# Mutating a minibinder against an exonuclease domain-containing protein

The target is an exonuclease domain-containing protein from a Pseudomonadales bacterium.

Target sequence: MTILPLFLDIEASSLASASYPIEIAWTKPNNIIESYLISPAGIASWSDWSATAQKLHGISQFQLLEQGKPPRWVVHRMNEQLLGQTLYSDNPDYDTFWLAELYKKSGGLTPNFVIKHIDNVLSELLWPHYPQQTQINQRIKQIKQLAREQANGQHRAAVDVMYLQKLYQLAQSCVADSKLNMIQG

Starting binder: MKESEEAREYIKNTFEYMKNIYLQVKKDAKEIIKFLTKSERKKLEKLVKEIQDVIKKYESDPDNPDFDEKDLEEFKKLMREFFKLKEKYLKEL

The predicted pose of the binder on its target:
């Protein structure tokens, strides 16, 4: 059985130190995406809000109250689905920070999975075909640029997970096609 | 006892979150008033009054929470109607 990578993205109220997660998405086996808004109801410290960030993701604070899941529900769902897994993220430092905040407000669970940078799994695919790390890094940069040019510019967690899936697909295309002179692979 | 304190904190924190949203949106509502029909202006006035009454209910006795999850649901319903008016005319701005 071929094991596929799993991906994660988190949208937040701002980029400040007081920011909190507002939307989360992850993939399951066979690239099925789960996505949830996260309710701030009952959480005093979850009040920081960036109007600039809202223009990008389009989520209102009231929408979070109406449609969001409680943090406790989300972390239980994640631990049920993701036990022992590695999830790949394009921004694991921020995602780890927001994931820690989510779990902290959810009544004592800790993640039973780990987050790593997506470049790790892209590099693993590319390594047999590019002997130097600088060549691998340049190819990853090119793949990310191509995927960004093809993306619709909404900053929603599920959309960003689809972007991560596209990065992996583009890297697979480079590997599967022995004509490595093609930038799109 | 512990459950009562947790429920009280939940209600307090959710109320404060909704009140803060309301104050922000009320400021924006002044910009859309000129686009509202006479009927919609009357509806907006009623919503503002009802929301302010819900806020006063909580704040009249902050040490004694005569304000429960049913009151929170009422606050949420009023806010939903307030948002519908705002969203209907946001693109006119």
């Amino acid at each position: 059985m071929t094991i596929l990578p799993l991906f994660l993205d988190i949208e937040a109220s701002s980029l400040a130190s007081a920011s909190y997660p507002i939307e989360i998405a992850w993939t399951k086996p066979n690239n099925i995406i789960e996505s949830y808004l996260i309710s701030p109801a009952g959480i005093a410290s979850w009040s920081d809000w960036s109007a600039t960030a809202q223009k990008l993701h389009g989520i209102s604070q009231f929408q979070l109250l109406e449609q969001g899941k409680p943090p406790r529900w989300v972390v239980h769902r994640m631990n049920e689905q993701l036990l022992g897994q590695t999830l790949y993220s394009d921004n694991p430092d921020y995602d780890t920070f927001w994931l820690a905040e989510l779990y902290k407000k959810s009544g004592g669970l800790t993640p039973n999975f780990v987050i790593k940078h997506i470049d790790n799994v892209l590099s693993e695919l590319l390594w047999p075909h590019y002997p130097q790390q600088t060549q691998i890094n340049q190819r990853i940069k090119q793949i990310k640029q191509l995927a960004r040019e093809q993306a619709n510019g909404q900053h929603r967690a599920a959309v960003d997970v689809m972007y991560l899936q596209k990065l992996y697909q583009l890297a697979q295309s480079c590997v599967a096609d022995s004509k490595l002179n093609m930038i799109q692979g | 006892m512990k459950e009562s304190e947790e429920a009280r904190e939940y209600i307090k924190n959710t109320f404060e979150y909704m009140k803060n949203i309301y104050l922000q949106v009320k400021k924006d509502a002044k910009e859309i008033i000129k686009f509202l029909t006479k009927s919609e202006r009357k509806k907006l006035e009623k919503l503002v009054k009802e929301i302010q009454d819900v806020i006063k209910k909580y704040e009249s006795d902050p040490d004694n929470p005569d304000f429960d999850e049913k009151d929170l649901e009422e606050f949420k319903k009023l806010m939903r109607e307030f948002f519908k008016l705002k969203e209907k005319y946001l693109k006119e701005l």

Every structure and outcome here reflects how a prediction model sees the interface, not a laboratory measurement.

## Asn13His/Thr14Ser/Arg80Gln

Binder Asn13 and Thr14 hydrogen-bond to the backbone of target Gly42, while binder Arg80 touches target Phe62 and forms a salt bridge with Glu66. Can other polar residues stand in?

Predicted binding is greatly reduced, so the starting binder remains the template, the best design so far. The variant has no reliable placement, perhaps because glutamine lacks the charge for the salt bridge.

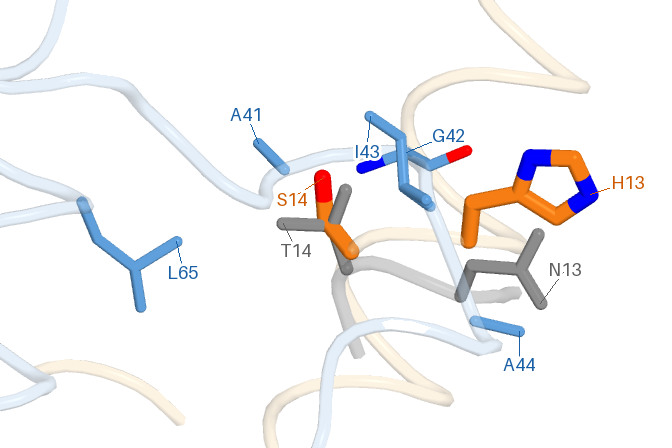
Asn13His and Thr14Ser (old side chains gray, new orange) with target Ala41, Gly42, Ile43, Ala44 and Leu65 (blue). In every panel, a dashed line is a polar contact in that particular model; a bond that most other predictions lack is treated as absent in the text.

## Thr14Phe/Lys76Tyr/Arg80Ala

Binder Thr14 bonds to target Gly42, and binder Lys76 and Arg80 meet target Phe62 and Glu66. What do two aromatics and an alanine do here?

The variant comes out far behind in the prediction. Its position is uncertain, plausibly because it loses a hydroxyl and two positive charges near the target's glutamate.

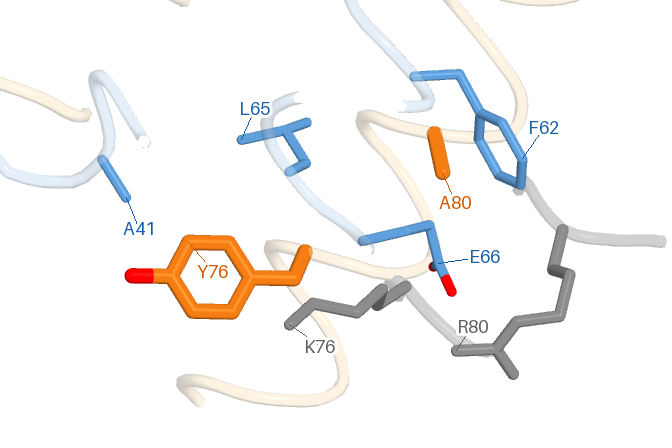
Lys76Tyr and Arg80Ala with target Ala41, Phe62, Leu65 and Glu66.

## Thr14Trp/Arg80Tyr

Can large rings replace binder Thr14 and Arg80, the polar partners of target Gly42 and Glu66?

Computed binding goes down sharply, and no dependable complex emerges. Tryptophan may crowd the target's loop, and tyrosine cannot form a salt bridge.

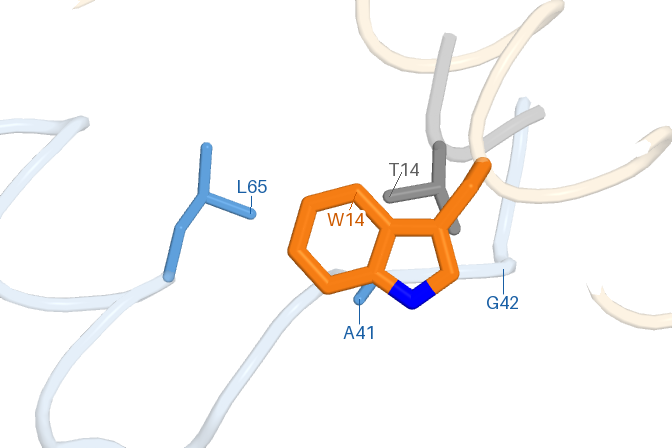
Thr14Trp with target Ala41, Gly42 and Leu65.

## Tyr10Phe/Tyr17Leu

On the binder's first helix, Tyr10 rests against target Ala41 and Gly42, and Tyr17 against target Pro40, Gln61 and Leu65. What happens when both become nonpolar?

This is a far better predicted binder, and it becomes the template. Both new residues keep the same partners. Binder Thr14 gains contact with target Ala41, and binder Ile21 and Phe75 reach target Leu65, although binder Met18 leaves Leu65 and Asn13 loses its hydrogen bond. This largely nonpolar patch probably suits hydrophobic side chains, but neither mutation can be credited alone.

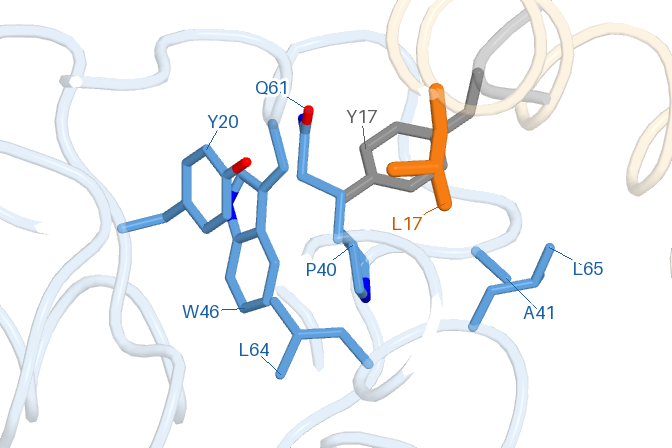
Tyr17Leu with target Tyr20, Pro40, Ala41, Trp46, Gln61, Leu64 and Leu65.

## Asn13Tyr/Lys76Met/Arg80His

In the template, Asn13 touches target Gly42 and Ala44, Lys76 touches target Phe62 and Leu65, and Arg80 pairs with target Glu66. How does a less charged set fare?

The mutations are predicted to weaken binding greatly. Tyr13 adds target Ile43 and Met76 adds Glu66, while His80 offers Glu66 a hydrogen bond in place of the salt bridge. The lost charge may outweigh the added contacts.

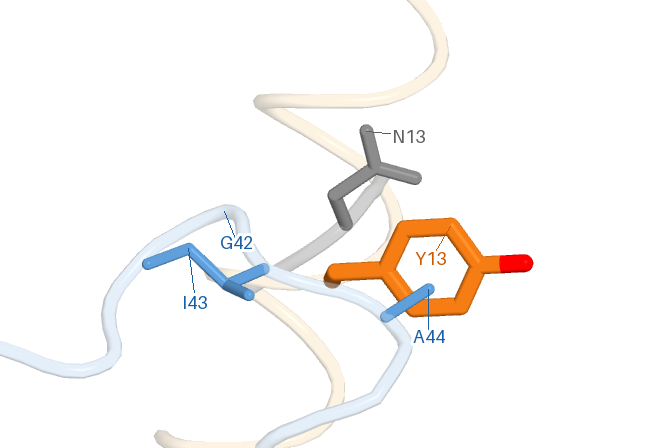
Asn13Tyr with target Gly42, Ile43 and Ala44.

## Phe75Leu/Phe83Glu

On the binder's third helix, Phe75 lies against target Leu65 and Phe83 against target Phe62. What follows from replacing both rings?

Predicted binding drops steeply. Glu83 still meets Phe62, but Leu75 has no stable contact and binder Ile21 also lets go of Leu65. Looser packing around that target leucine is a likely cause.

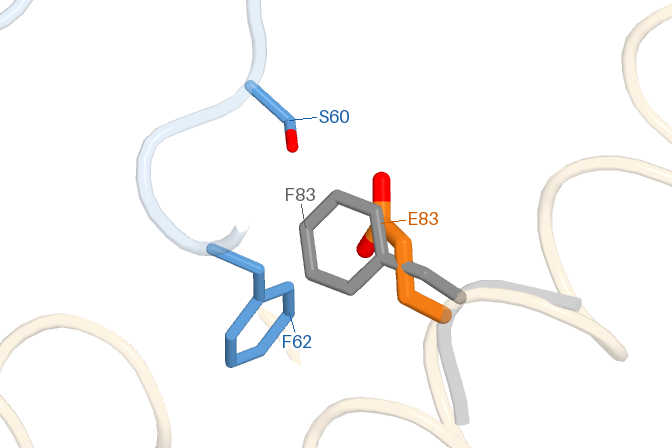
Phe83Glu with target Ser60 and Phe62, the old binder overlaid on the new pose.

## Ile21Asn/Lys76Thr/Arg80His

Binder Ile21 nestles among target Gln61, Phe62 and Leu65, on the helix that binder Lys76 and Arg80 also touch. How does that helix receive three polar replacements?

The variant is a much poorer predicted binder, with no clear docking position. Asparagine probably suits the hydrophobic patch badly, and both positive charges are largely gone.

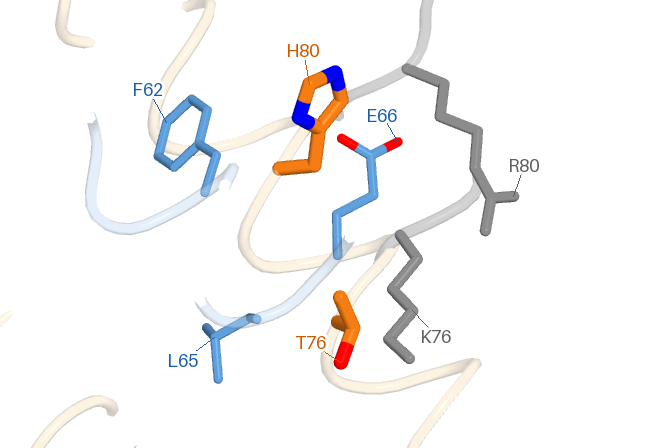
Lys76Thr and Arg80His with target Phe62, Leu65 and Glu66.

## Phe10Arg/Lys76Glu

Binder Phe10 covers target Ala41 and Gly42, and binder Lys76 lies along target Phe62 and Leu65. What comes of adding one charge and reversing another?

Computed binding falls a long way, and the binder cannot be placed reliably. Arginine may fit the small nonpolar surface poorly, while Glu76 may repel target Glu66.

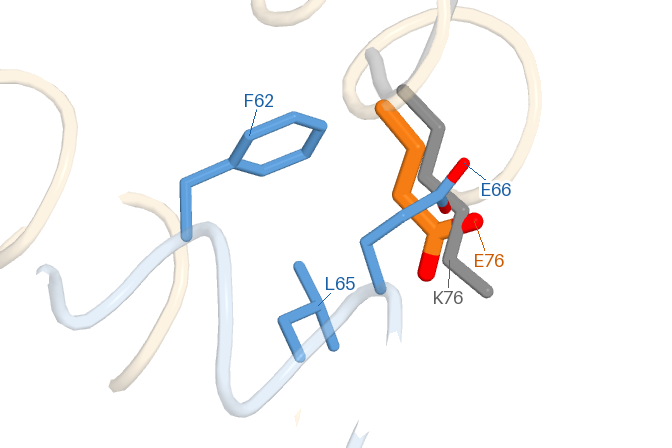
Lys76Glu with target Phe62, Leu65 and Glu66, the variant overlaid on the template's pose.

## Asn13Phe/Leu17Trp/Asn20Tyr

In the binder, Asn13 meets target Gly42 and Ala44, Leu17 meets target Pro40, Gln61 and Leu65, and Asn20 grazes target Ser47 and Gln61. What if all three turn aromatic?

The variant lands far behind the template in the prediction. Its placement is doubtful, possibly because the rings are too bulky for the first helix to seat.

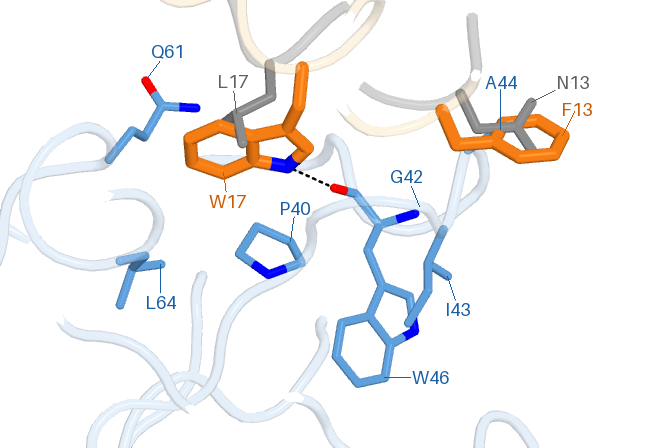
Leu17Trp and Asn13Phe with target Pro40, Gly42, Ile43, Ala44, Trp46, Gln61 and Leu64.

## Phe10Leu/Asn13Lys/Glu16Leu

Binder Phe10 and Asn13 sit on the target's loop around Gly42, and binder Glu16 skims target Ser47. How do two leucines and a lysine compare?

Predicted binding is reduced. Leu16 settles against Ser47, but Leu10 only brushes target Ala41 and Gly42, and Lys13 loses target Ala44. The gain seems not to offset thinner coverage of the loop.

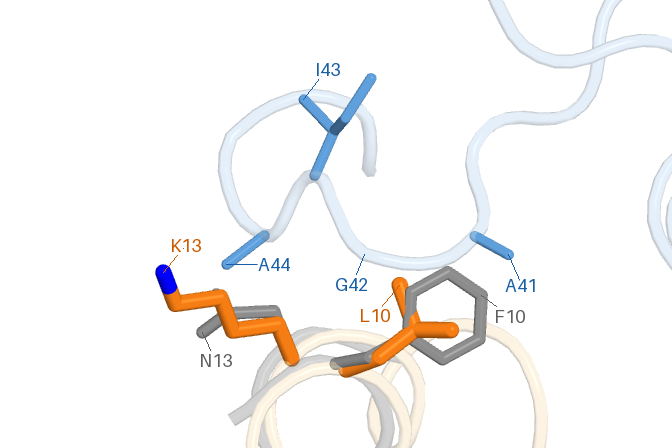
Asn13Lys and Phe10Leu with target Ala41, Gly42, Ile43 and Ala44.

## Lys2Thr/Glu31Gln/Phe83Glu

Binder Lys2 and Glu31 make no lasting target contact, while Phe83 touches target Phe62. How does Phe83Glu fare in this company?

The variant comes out ahead in the prediction and becomes the template. Glu83 still touches Phe62, and Thr2 and Gln31 stay off the interface, so the contacts do not explain the gain. The result does suggest that Phe75Leu was the costly part of the earlier pair.

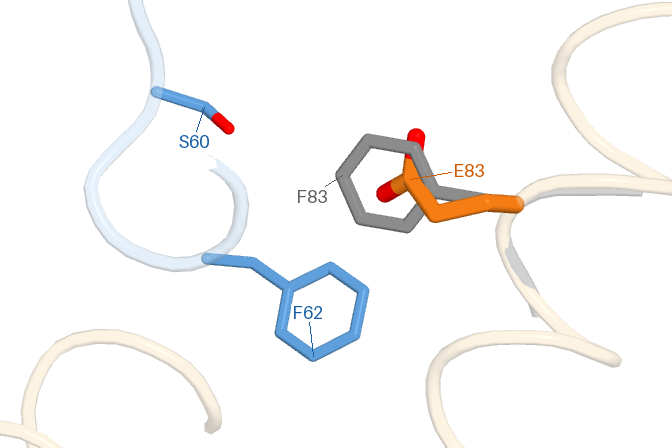
Phe83Glu with target Ser60 and Phe62.

## Phe10Leu/Thr14Trp/Lys76Ser

Binder Phe10 and Thr14 engage target Ala41 and Gly42, and binder Lys76 contacts target Phe62 and Leu65. What does resizing all three do?

Computed binding goes down heavily, leaving no trustworthy arrangement. Tryptophan may again obstruct the loop, while the smaller residues probably give up packing.

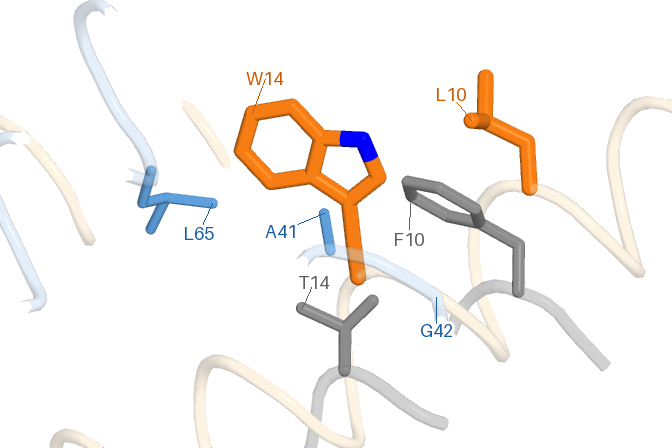
Thr14Trp and Phe10Leu with target Ala41, Gly42 and Leu65.

## Ile21Leu/Phe75Leu/Arg80Gly

Binder Ile21 touches target Gln61, Phe62 and Leu65, binder Phe75 shares Leu65, and binder Arg80 pairs with target Glu66. Can two leucines and a glycine serve?

This is a far poorer predicted binder. Leu21 keeps only Gln61, Leu75 disengages, and Gly80 merely grazes Phe62. Binder Lys76 also loses Leu65, so eroded packing and the missing salt bridge may both contribute.

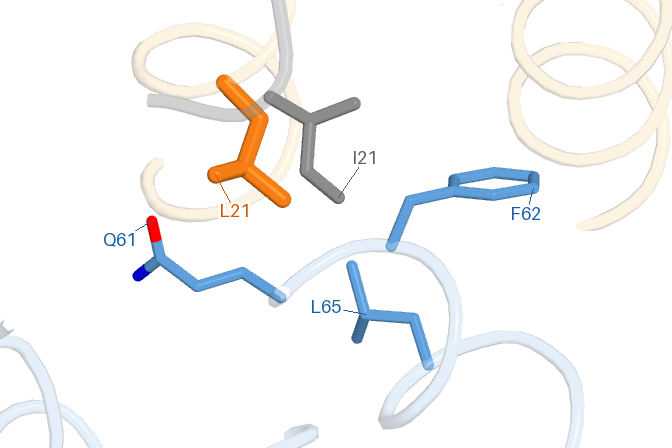
Ile21Leu with target Gln61, Phe62 and Leu65.

## Asn13Asp/Lys56Asp

The template's Asn13 touches target Gly42, Ile43 and Ala44, while its Lys56, on the second helix, has no regular target partner. Do two aspartates matter?

Predicted binding is essentially unchanged, and the template stays. Asp13 retains Gly42 and Ala44, probably because it closely matches asparagine in shape.

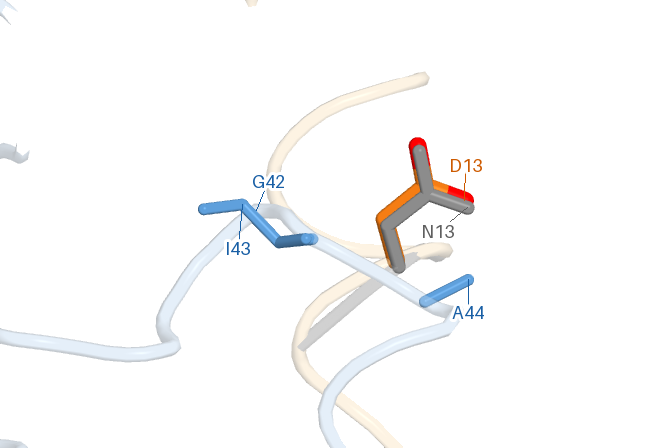
Asn13Asp with target Gly42, Ile43 and Ala44.

## Met79Gly

Binder Met79, on the third helix, leans on target Phe62. What happens without its side chain?

The mutation is predicted to strengthen binding and is kept. Gly79 hardly reaches Phe62, and the binder shifts. Its Leu17 and Asn20 now meet target Ser47, and Asn20 hydrogen-bonds to the backbone of target Ala44. Binder Asn13, Thr14 and Leu17 lose target Ala44, Ala41 and Gln61, respectively. Although glycine usually destabilizes helices, removing bulk here may allow a better seating.

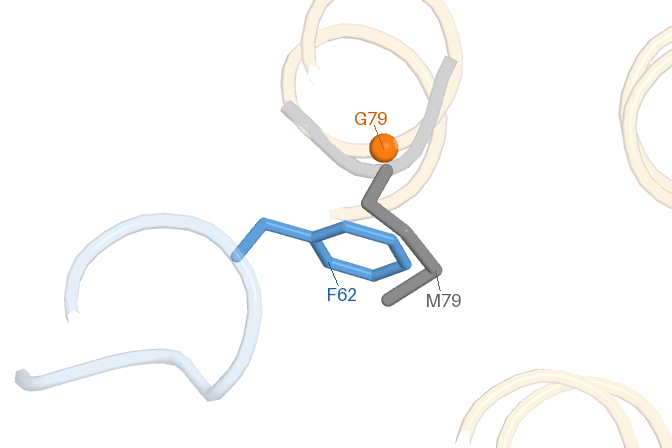
Met79Gly with target Phe62, the old binder overlaid on the new pose.

## What this target wants from a binder

The best design carries Lys2Thr/Tyr10Phe/Tyr17Leu/Glu31Gln/Met79Gly/Phe83Glu. It is a far better predicted binder than the start, with a confidently modelled interface.

Final binder: MTESEEAREFIKNTFELMKNIYLQVKKDAKQIIKFLTKSERKKLEKLVKEIQDVIKKYESDPDNPDFDEKDLEEFKKLGREFEKLKEKYLKEL

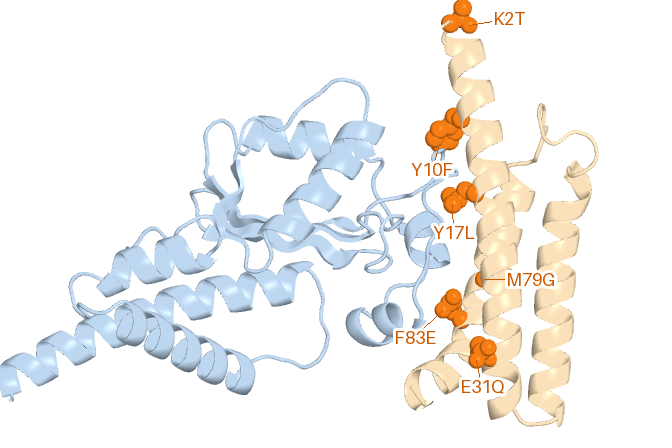
The whole final complex, with the target pale blue, the binder pale orange and side chains that differ from the start as orange spheres.

Along the target's loop from Pro40 to Ser47, the predictions favor hydrophobic Phe10 and Leu17 on the binder, with small polar residues at 13, 14 and 20 bonding to the target's backbone. Against target Phe62, Leu65 and Glu66, they favor hydrophobic Ile21 and Phe75, positive Lys76 and Arg80, and glycine over methionine at 79. Farther along, binder Glu83 and Lys86 hydrogen-bond to target Gln54, and binder Leu90 and Leu93 touch target Ala51.

The predictions disfavor crowding the loop with aromatics at binder positions 13, 14 and 17, shrinking Phe10 or Phe75, and replacing Thr14, Ile21, Lys76 or Arg80. Those mutations appear only in combinations, so their individual costs remain inferences.